# Substitutions in a minibinder against TuaG

The target is the putative teichuronic acid biosynthesis glycosyltransferase TuaG, from Bacillota.

Target sequence: MKNDKEKIKDKVSVITPTYNSALYIADTIQSVINQTYTNWEMIIVDDHSNDETVKKIREIEDPRIKVIVLEKNSGAAIARNTALQEADGEYFAFLDSDDLWKKDKLAKQISFMKDNHYDFTSTAYEHVSEDGEKLGVVVPASKKLDYNGILKYCPGNSTVIYNAKNLGVFFIPDIKRRNDFVMWLQVIKKSHYHYGLPEVLTYYQVREGSLSSKKTDLVKYQWKVYREIEKLPLWKSSYLLLHKTVSILLK

Starting binder sequence: MSKEEIFEYKEEFKKAMKMIAKLLPKLKKEAEGGEEARKEIKKLLRITSSLFIMFVSSFLYDLSQ

Computed backbone of the complex, before any changes:
């Protein structure tokens, strides 16, 4: 895959892979439409949903929204890469199909990047219920991270913006889980640093039914990323799992 | 192993010891919570010990190659 497009100054490309998100996708799109920063495109790549997802996306009429429906269920990595291939904005922003942005997210985060000449940033985020009720959990943004920092403190997907004009476009391998973690490891190798804006600008929607499988997937796919993708030595991979496990237990 | 890797391991080992030390107050407090708390603490200790042993053993294995 490739993206040789000239990147349009000050334009934000919002990358949103989607699969069976009929309950959430309309609110997620509306949170982008409501942004006070108006110079954006939203690229929604549907991974061959079999619910009302595509219908709900197409009911929303905004010329800045682009929809690509895949011919078959191909996985989140392929959907994400398809959106990345189409993007032409200077800034790439990432938004999961069931997350929400506060109305000033893009304005504040783009100003943060421009004012400081930062190319790779994230923000804090807050957990909300499916009803939109705040759950009292705020995940802070790490102020400054290098490669080793990203290995320990992966920023939340829906909080990230990076300058693709300066850093380029990064396509990810077909890995079943942790696509965002793999991407941020690629980005940090080019930007050298990540900078966190210490504001809650994203709402992460906590859904039932994933909690126990989430822990199993965390260990399995974290190990795959460390050993198979990043090719880290055994002692370092073991340390990173130890660090993650102890950090969870301390909370 | 390179000198850079050995230095990095040494720094990460120091960090690991500091993190484990932070668990001690939490373990003591939870042990005071009764039978179920003590059972959970034993599980936590086994998990932490296994990961720490793997961390050290993996380094020694890599060093021997």
């Amino acid at each position: 895959m490739k993206n040789d497009k000239e990147k349009i100054k000050d334009k934000v490309s919002v990358i949103t892979p989607t699969y069976n998100s009929a309950l959430y996708i309309a609110d997620t799109i509306q949170s982008v439409i409501n942004q006070t920063y108006t110079n954006w495109e939203m690229i929604i790549v549907d991974d061959h949903s079999n619910d009302e997802t595509v219908k709900k996306i197409r009911e929303i009429e905004d010329p800045r929204i682009k929809v690509i429906v895949l011919e078959k269920n191909s996985g989140a990595a392929i959907a994400r890469n398809t959106a990345l291939q189409e993007a032409d904005g200077e800034y790439f922003a990432f938004l999961d199909s069931d997350d929400l942005w506060k109305k000033d997210k893009l304005a504040k985060q783009i100003s943060f990047m421009k004012d400081n000449h930062y190319d790779f940033t994230s923000t804090a985020y807050e957990h909300v219920s499916e009803d939109g009720e705040k759950l009292g959990v705020v995940v802070p943004a790490s102020k400054k991270l290098d490669y080793n920092g990203i290995l320990k403190y992966c920023p939340g997907n829906s909080t990230v913006i990076y300058n693709a004009k300066n850093l380029g476009v990064f396509f990810i391998p077909d890995i079943k889980r942790r696509n965002d973690f793999v991407m941020w490891l690629q980005v940090i190798k080019k930007s050298h640093y990540h900078y966190g804006l210490p504001e809650v600008l994203t709402y992460y929607q906590v859904r039932e039914g994933s909690l126990s499988s989430k822990k199993t997937d965390l260990v399995k796919y974290q190990w795959k990323v460390y050993r198979e993708i990043e090719k880290l030595p055994l002692w370092k991979s073991s340390y990173l799992l130890l660090h993650k496990t102890v950090s969870i237990l301390l909370k | 192993m390179s000198k850079e890797e050995i230095f990095e391991y040494k720094e990460e080992f120091k960090k690991a010891m500091k993190m484990i030390a932070k668990l001690l107050p939490k373990l003591k407090k939870e042990a005071e919570g009764g039978e179920e708390a003590r059972k959970e603490i034993k599980k936590l200790l086994r998990i932490t010990s296994s990961l720490f042993i793997m961390f050290v053993s993996s380094f020694l294995y890599d060093l021997s190659q």

Every structure here, and every verdict on whether a change strengthens, weakens or maintains binding, is computed rather than measured.

## The middle of the interface, near target Tyr239 and Leu242

Trial 1 makes the substitution Leu51Tyr in the binder's helix 2, and it is predicted to be harmful. Leu51 rests against target Leu241, Leu242 and Thr245, whereas the tyrosine variant has no reliably modelled binding position. A larger ring with a polar hydroxyl may fit poorly on this mostly aliphatic patch. The starting design remains the incumbent, the best design so far and the basis for the next trial.

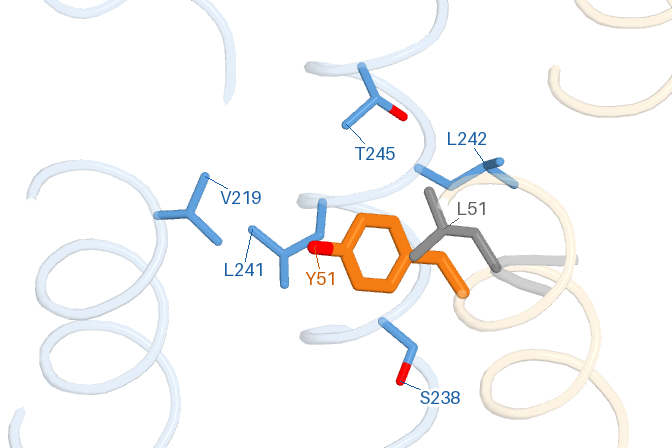
Leu51Tyr is shown near target Leu241, Leu242 and Thr245, with the old side chain gray, the new one orange and the target's residues blue. In every panel, a dashed line is a polar contact in that particular model; the text follows the consensus of the predictions, so the two can differ.

Trial 2 combines Ala16Tyr in helix 1 with Phe55Tyr in helix 2 and comes out behind in the prediction. In the incumbent, both positions touch target Tyr239, and Phe55 also meets target Trp235. The variant cannot be placed with confidence. Crowding at position 16 or a buried hydroxyl at position 55 could be responsible, but the pair does not separate them.

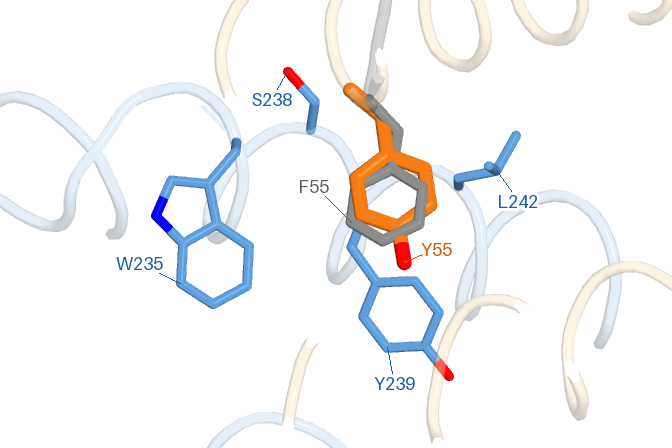
Phe55Tyr is shown with target Trp235, Ser238, Tyr239 and Leu242.

In trial 3, Glu12Asn in helix 1 underperforms in silico. Glu12 forms a salt bridge with target Lys152 and lies against target Tyr239, to which it also hydrogen-bonds. Asparagine is shorter and uncharged, and no dependable complex emerges with it. The starting design may rely on the glutamate's polar contacts.

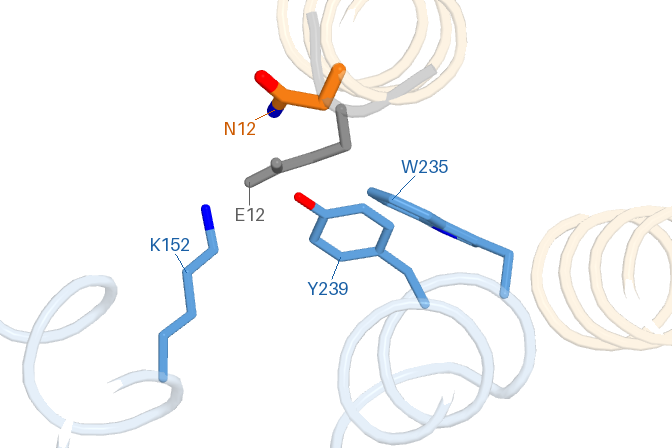
Glu12Asn, overlaid on the earlier design's pose, appears beside target Lys152, Trp235 and Tyr239.

Trial 4 pairs Glu12Asp with Ala16Ile and comes out far ahead in the prediction. Asp12 stays against target Tyr239 but gives up the hydrogen bond and the salt bridge. Where Ala16 reaches only target Tyr239, Ile16 extends to Leu242 and Val246 as well. Nearby, binder Lys15 gains a hydrogen bond to target Tyr153 and binder Met19 gains target Ser247 and Leu250, while binder Leu23 loses target Val246.

A reasonable inference is that isoleucine fills a hydrophobic space that alanine leaves open, although neither substitution is tested alone. Both are carried forward in the new incumbent.

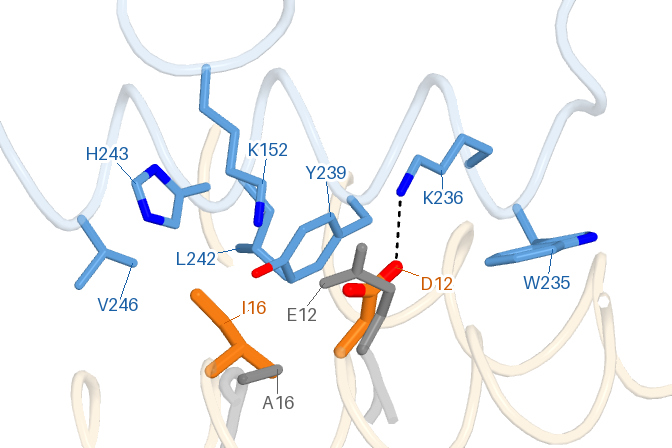
Glu12Asp and Ala16Ile are shown with target Lys152, Tyr239, Leu242 and Val246.

## Along the target's C-terminal helix

Trial 5, Lys26Asp in helix 1, is predicted to be very harmful. Lys26 lies along target Leu250 and hydrogen-bonds to its backbone, while the aspartate variant finds no convincing placement. Lysine offers a long hydrocarbon stem tipped with a hydrogen-bond donor, and aspartate may fail because it supplies neither.

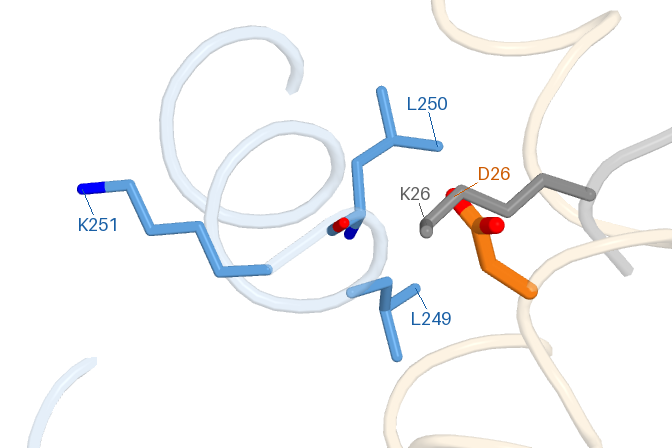
Lys26Asp is shown near target Leu249, Leu250 and Lys251.

With Glu5Phe in helix 1 and Leu51Ile in helix 2, trial 6 underperforms badly in silico. In the incumbent, Glu5 touches target Trp235, and Leu51 sits against target Ser238, Leu241 and Leu242. The variant's contacts are too uncertain to read. Isoleucine branches closer to the backbone than leucine does, so together with trial 1 this hints that shape matters at position 51, though Glu5Phe could equally be at fault.

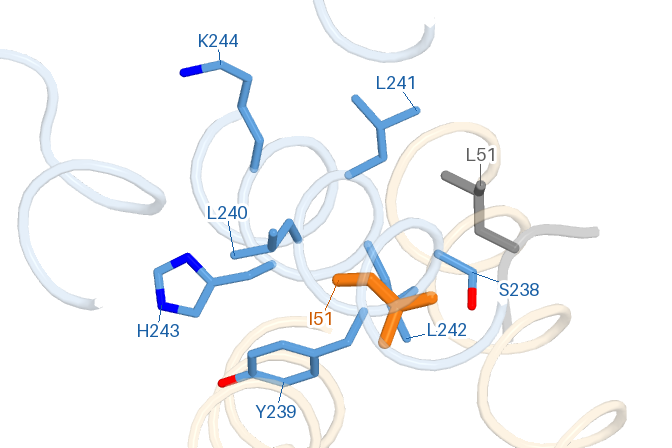
Leu51Ile, overlaid on the earlier design's pose, appears with target Ser238, Leu241 and Leu242.

Trial 7 introduces Leu23Glu in helix 1 and falls far behind in the prediction. Leu23 nestles against target Leu249 and Leu250, and with glutamate there the complex is no longer well defined. The likely cost is that of removing water from a carboxylate and setting it among leucine side chains that cannot compensate its charge.

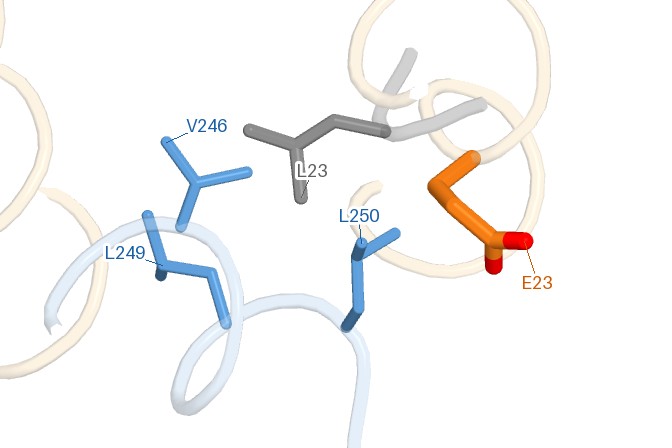
Leu23Glu, overlaid on the earlier design's pose, appears with target Val246, Leu249 and Leu250.

Glu5Leu and Leu44Gln, made together in trial 8, are predicted to be strongly harmful. Glu5 contacts target Trp235, and Leu44, in helix 2, covers target Thr245, Ile248 and Leu249. No trustworthy arrangement is obtained for the variant. A polar amide plausibly suits that greasy patch less well than leucine, but the change at position 5 again prevents a firm assignment.

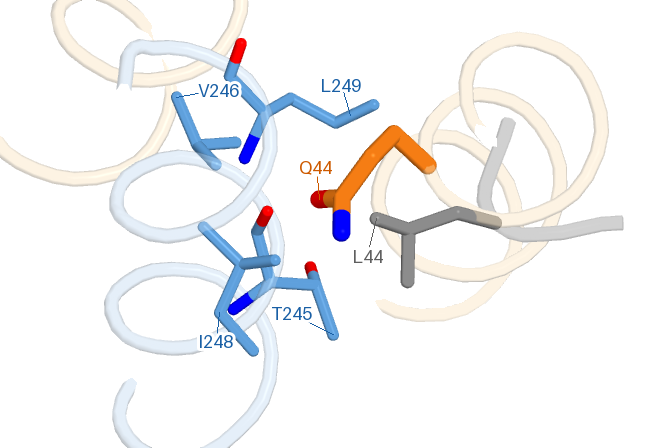
Leu44Gln, overlaid on the earlier design's pose, appears with target Thr245, Val246, Ile248 and Leu249.

## The charged side chains of binder helix 1

In trial 9, Asp12Lys comes out far behind in the prediction. Asp12 rests on target Tyr239, whereas the lysine variant has no clear binding mode. Target Lys152 and Lys236 are both in this neighbourhood, so a long, positively charged side chain may be repelled.

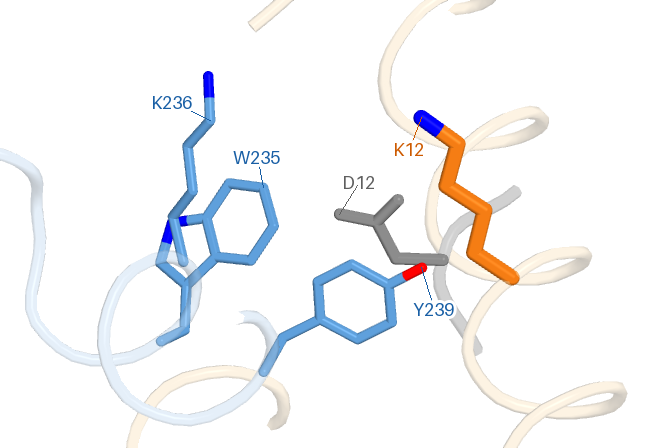
Asp12Lys is shown with target Trp235, Lys236 and Tyr239.

Trial 10 tests Lys26Trp, which underperforms by a wide margin in silico. The packing and backbone hydrogen bond that Lys26 makes with target Leu250 shift to target Leu249 with tryptophan. Binder Lys22 picks up target Leu250, and binder Leu23 regains target Val246. These contacts do not explain so large a setback, which shows that a well-connected model can still belong to a poorer design.

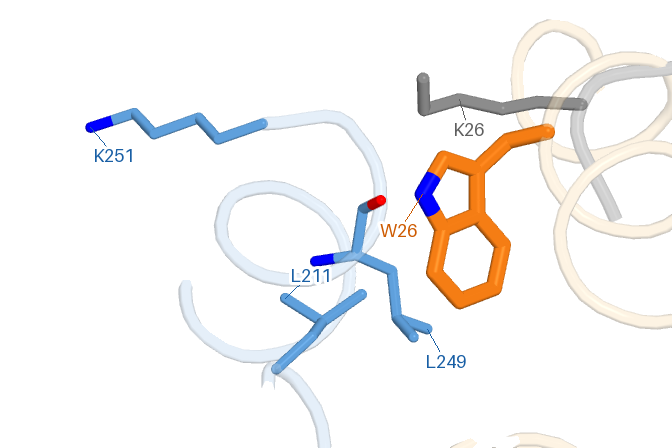
Lys26Trp, with the old binder overlaid on the new pose, appears near target Leu211, Leu249 and Lys251.

Trial 11, Glu8Asp, is predicted to be very harmful. Glu8 leans on target Trp235 and forms a salt bridge with target Lys236, but Asp8, one methylene shorter, keeps no stable contact with the target. Binder Tyr9 and Asp12 gain contacts, while Glu5, Lys15 and Met19 lose theirs with target Trp235, Tyr153 and His243, respectively. Since the charge is unchanged, shorter reach or aspartate's weaker tendency to form helices may be the cause.

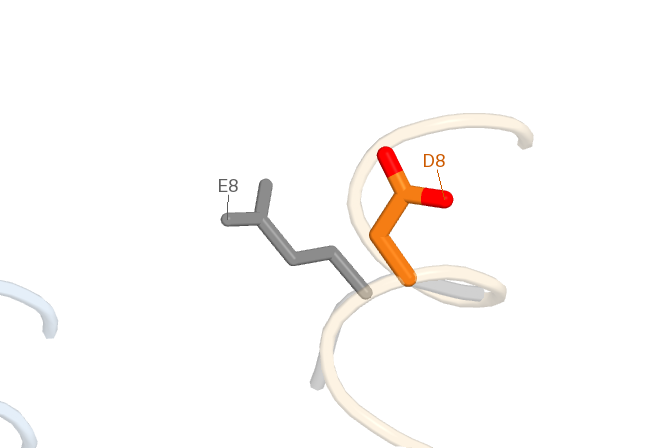
Glu8Asp is shown with the old binder overlaid on the new pose and no target residue near enough to draw.

Asp12Ile, in trial 12, lands far behind the incumbent in the prediction. The contact between Asp12 and target Tyr239 gives way to a complex that cannot be modelled with assurance. Isoleucine is uncharged, so repulsion cannot account for both this result and trial 9. Position 12 may instead prefer a compact polar side chain in this background.

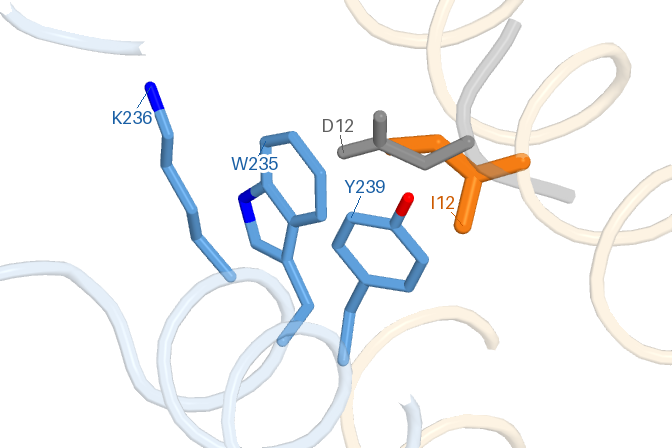
Asp12Ile is shown with target Trp235, Lys236 and Tyr239.

## Opposite target Thr245 and His243

Trial 13 makes Thr48Val in helix 2, and the variant outperforms the incumbent in silico. Thr48 hydrogen-bonds to target Thr245, whereas Val48 settles against target Val246. Binder Leu23 also meets that valine, and binder Glu8 gains a hydrogen bond to target Asn148. Lost are the contacts of binder Glu5 with target Trp235 and binder Leu51 with target Ser238, along with the hydrogen bond from binder Lys26 to the target's Leu250 backbone.

Valine has nearly the shape of threonine, with a methyl in place of the hydroxyl, so the gain suggests that nonpolar packing is worth more here than the hydrogen bond. Val48 is carried forward.

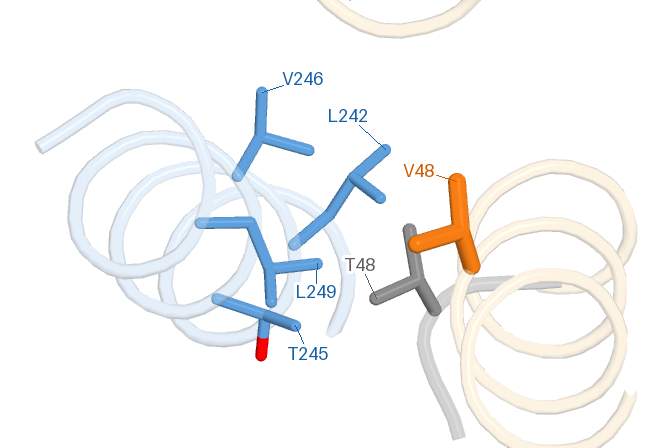
Thr48Val is shown with target Leu242, Thr245, Val246 and Leu249.

In trial 14, Lys15Glu in helix 1 is predicted to be helpful. Lys15 only grazes target Tyr153, Tyr239 and His243 in the incumbent. Glu15 forms a salt bridge with target Lys152 and hydrogen-bonds to target Tyr239 and His243. The charge reversal probably works by giving that lysine an acidic partner, a role that binder Glu12 plays in the starting design. This variant becomes the incumbent.

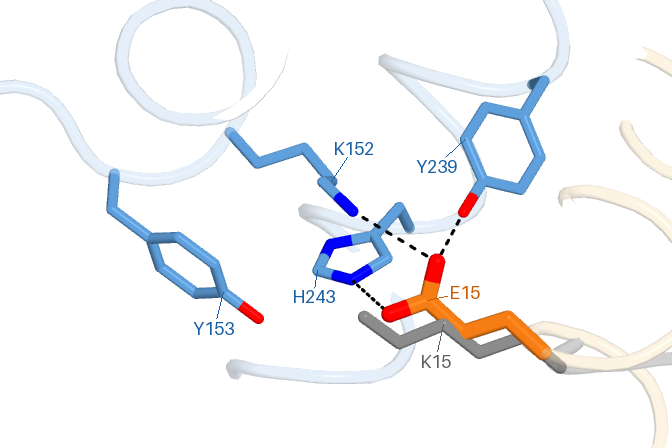
Lys15Glu is shown with target Lys152, Tyr153, Tyr239 and His243.

## Around target Trp235 and Lys236

Trial 15, Tyr9Phe in helix 1, is predicted to be harmless but brings no gain. Either ring lies against target Trp235, which suggests that the aromatic surface makes the contact and the hydroxyl adds little. The incumbent keeps Tyr9.

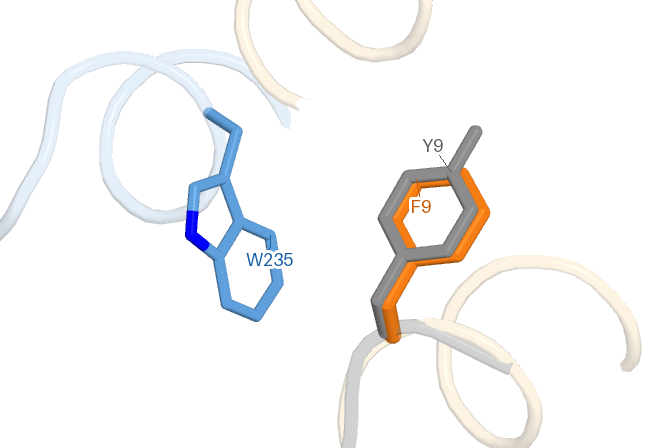
Tyr9Phe is shown beside target Trp235.

Trial 16 introduces Glu8Leu and comes out about level in the prediction. Glu8 hydrogen-bonds to target Asn148, touches target Trp235 and pairs with target Lys236. Leu8 merely brushes the first two, and binder Glu15 loses its hydrogen bond to target His243. The contacts do not explain this tolerance. Leucine, like glutamate, favors helices more than aspartate does, which might reconcile the result with trial 11, although the backgrounds differ. Glu8 stays.

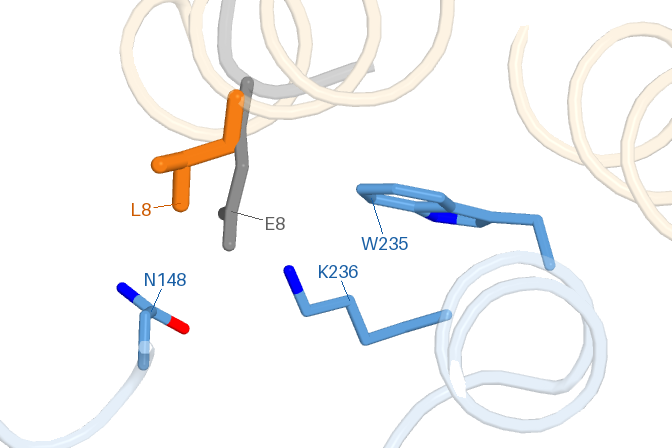
Glu8Leu is shown with target Asn148, Trp235 and Lys236.

In trial 17, Asp12Asn roughly matches the incumbent in silico. Asp12 by now has a salt bridge with target Lys236, which asparagine gives up while remaining against target Tyr239. Compact size and polarity thus seem to matter more than charge. Asparagine is predicted to be harmful in trial 3, but there it replaces glutamate in a design lacking Glu15, Ile16 and Val48, which may depend more heavily on position 12. Asp12 is retained.

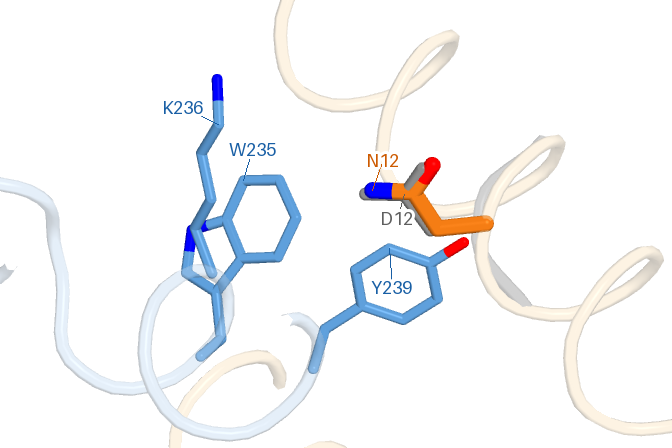
Asp12Asn is shown with target Trp235, Lys236 and Tyr239.

Ser58Ala in helix 2, tested in trial 18, is predicted to be essentially neutral. Alanine preserves the packing against target Leu234 and Trp235 but lacks serine's hydrogen bond to the Trp235 backbone. Binder Glu5 gains contact with that tryptophan, while binder Glu15 loses its bond to target His243 and binder Met54 leaves target Leu234. A small side chain appears sufficient here, and the incumbent is unchanged.

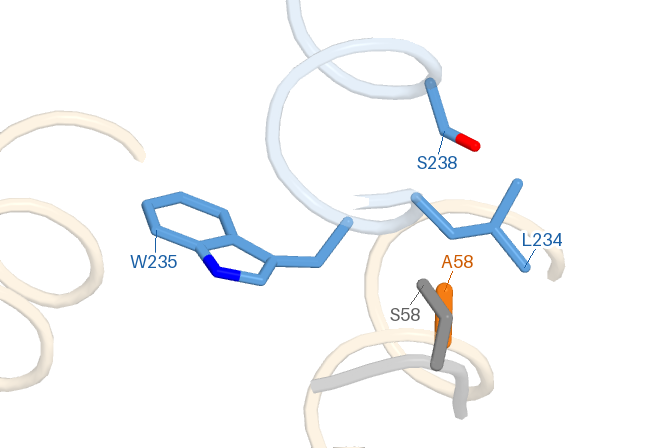
Ser58Ala is shown with target Leu234, Trp235 and Ser238.

## The interface as a whole

The best design overall is the incumbent from trial 14. It carries Glu12Asp, Lys15Glu, Ala16Ile and Thr48Val, comes out far ahead of the starting design in the prediction, and has a confidently modelled interface.

Final binder sequence: MSKEEIFEYKEDFKEIMKMIAKLLPKLKKEAEGGEEARKEIKKLLRIVSSLFIMFVSSFLYDLSQ

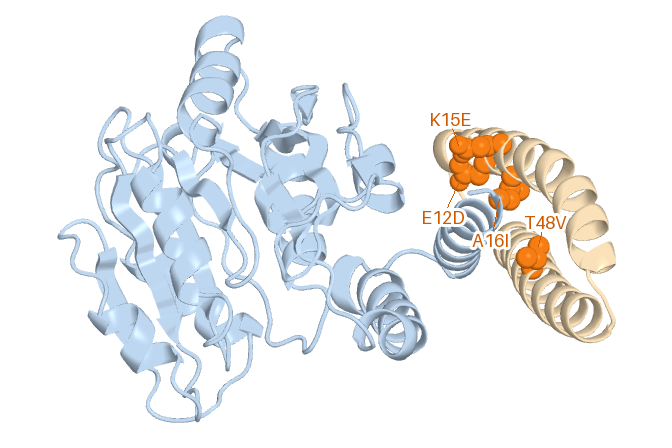
The whole complex is shown with the target pale blue, the binder pale orange and the side chains that differ from the start as orange spheres.

The predictions favor a binder whose two helices cover the target's C-terminal helix with hydrophobic side chains. Binder Ile16, Met19, Leu23 and Val48 gather around target Val246, binder Leu51 and Phe52 meet target Leu242, and binder Leu44 covers target Leu249. Around target Trp235, the modelled binder has aromatic rings at positions 9, 55 and 59 and a small residue at 58.

Along the polar edge, the predictions favor glutamate at binder position 15, facing target Lys152, with aspartate or asparagine at 12 and lysine at 26. Position 8 accepts glutamate or leucine. They disfavor aspartate at 8, lysine or isoleucine at 12, glutamate at 23, aspartate or tryptophan at 26, and tyrosine at 51. Phenylalanine or leucine at 5, tyrosine at 16 or 55, glutamine at 44 and isoleucine at 51 appear only in unfavorable pairs, so they call for caution, although their individual effects are unknown.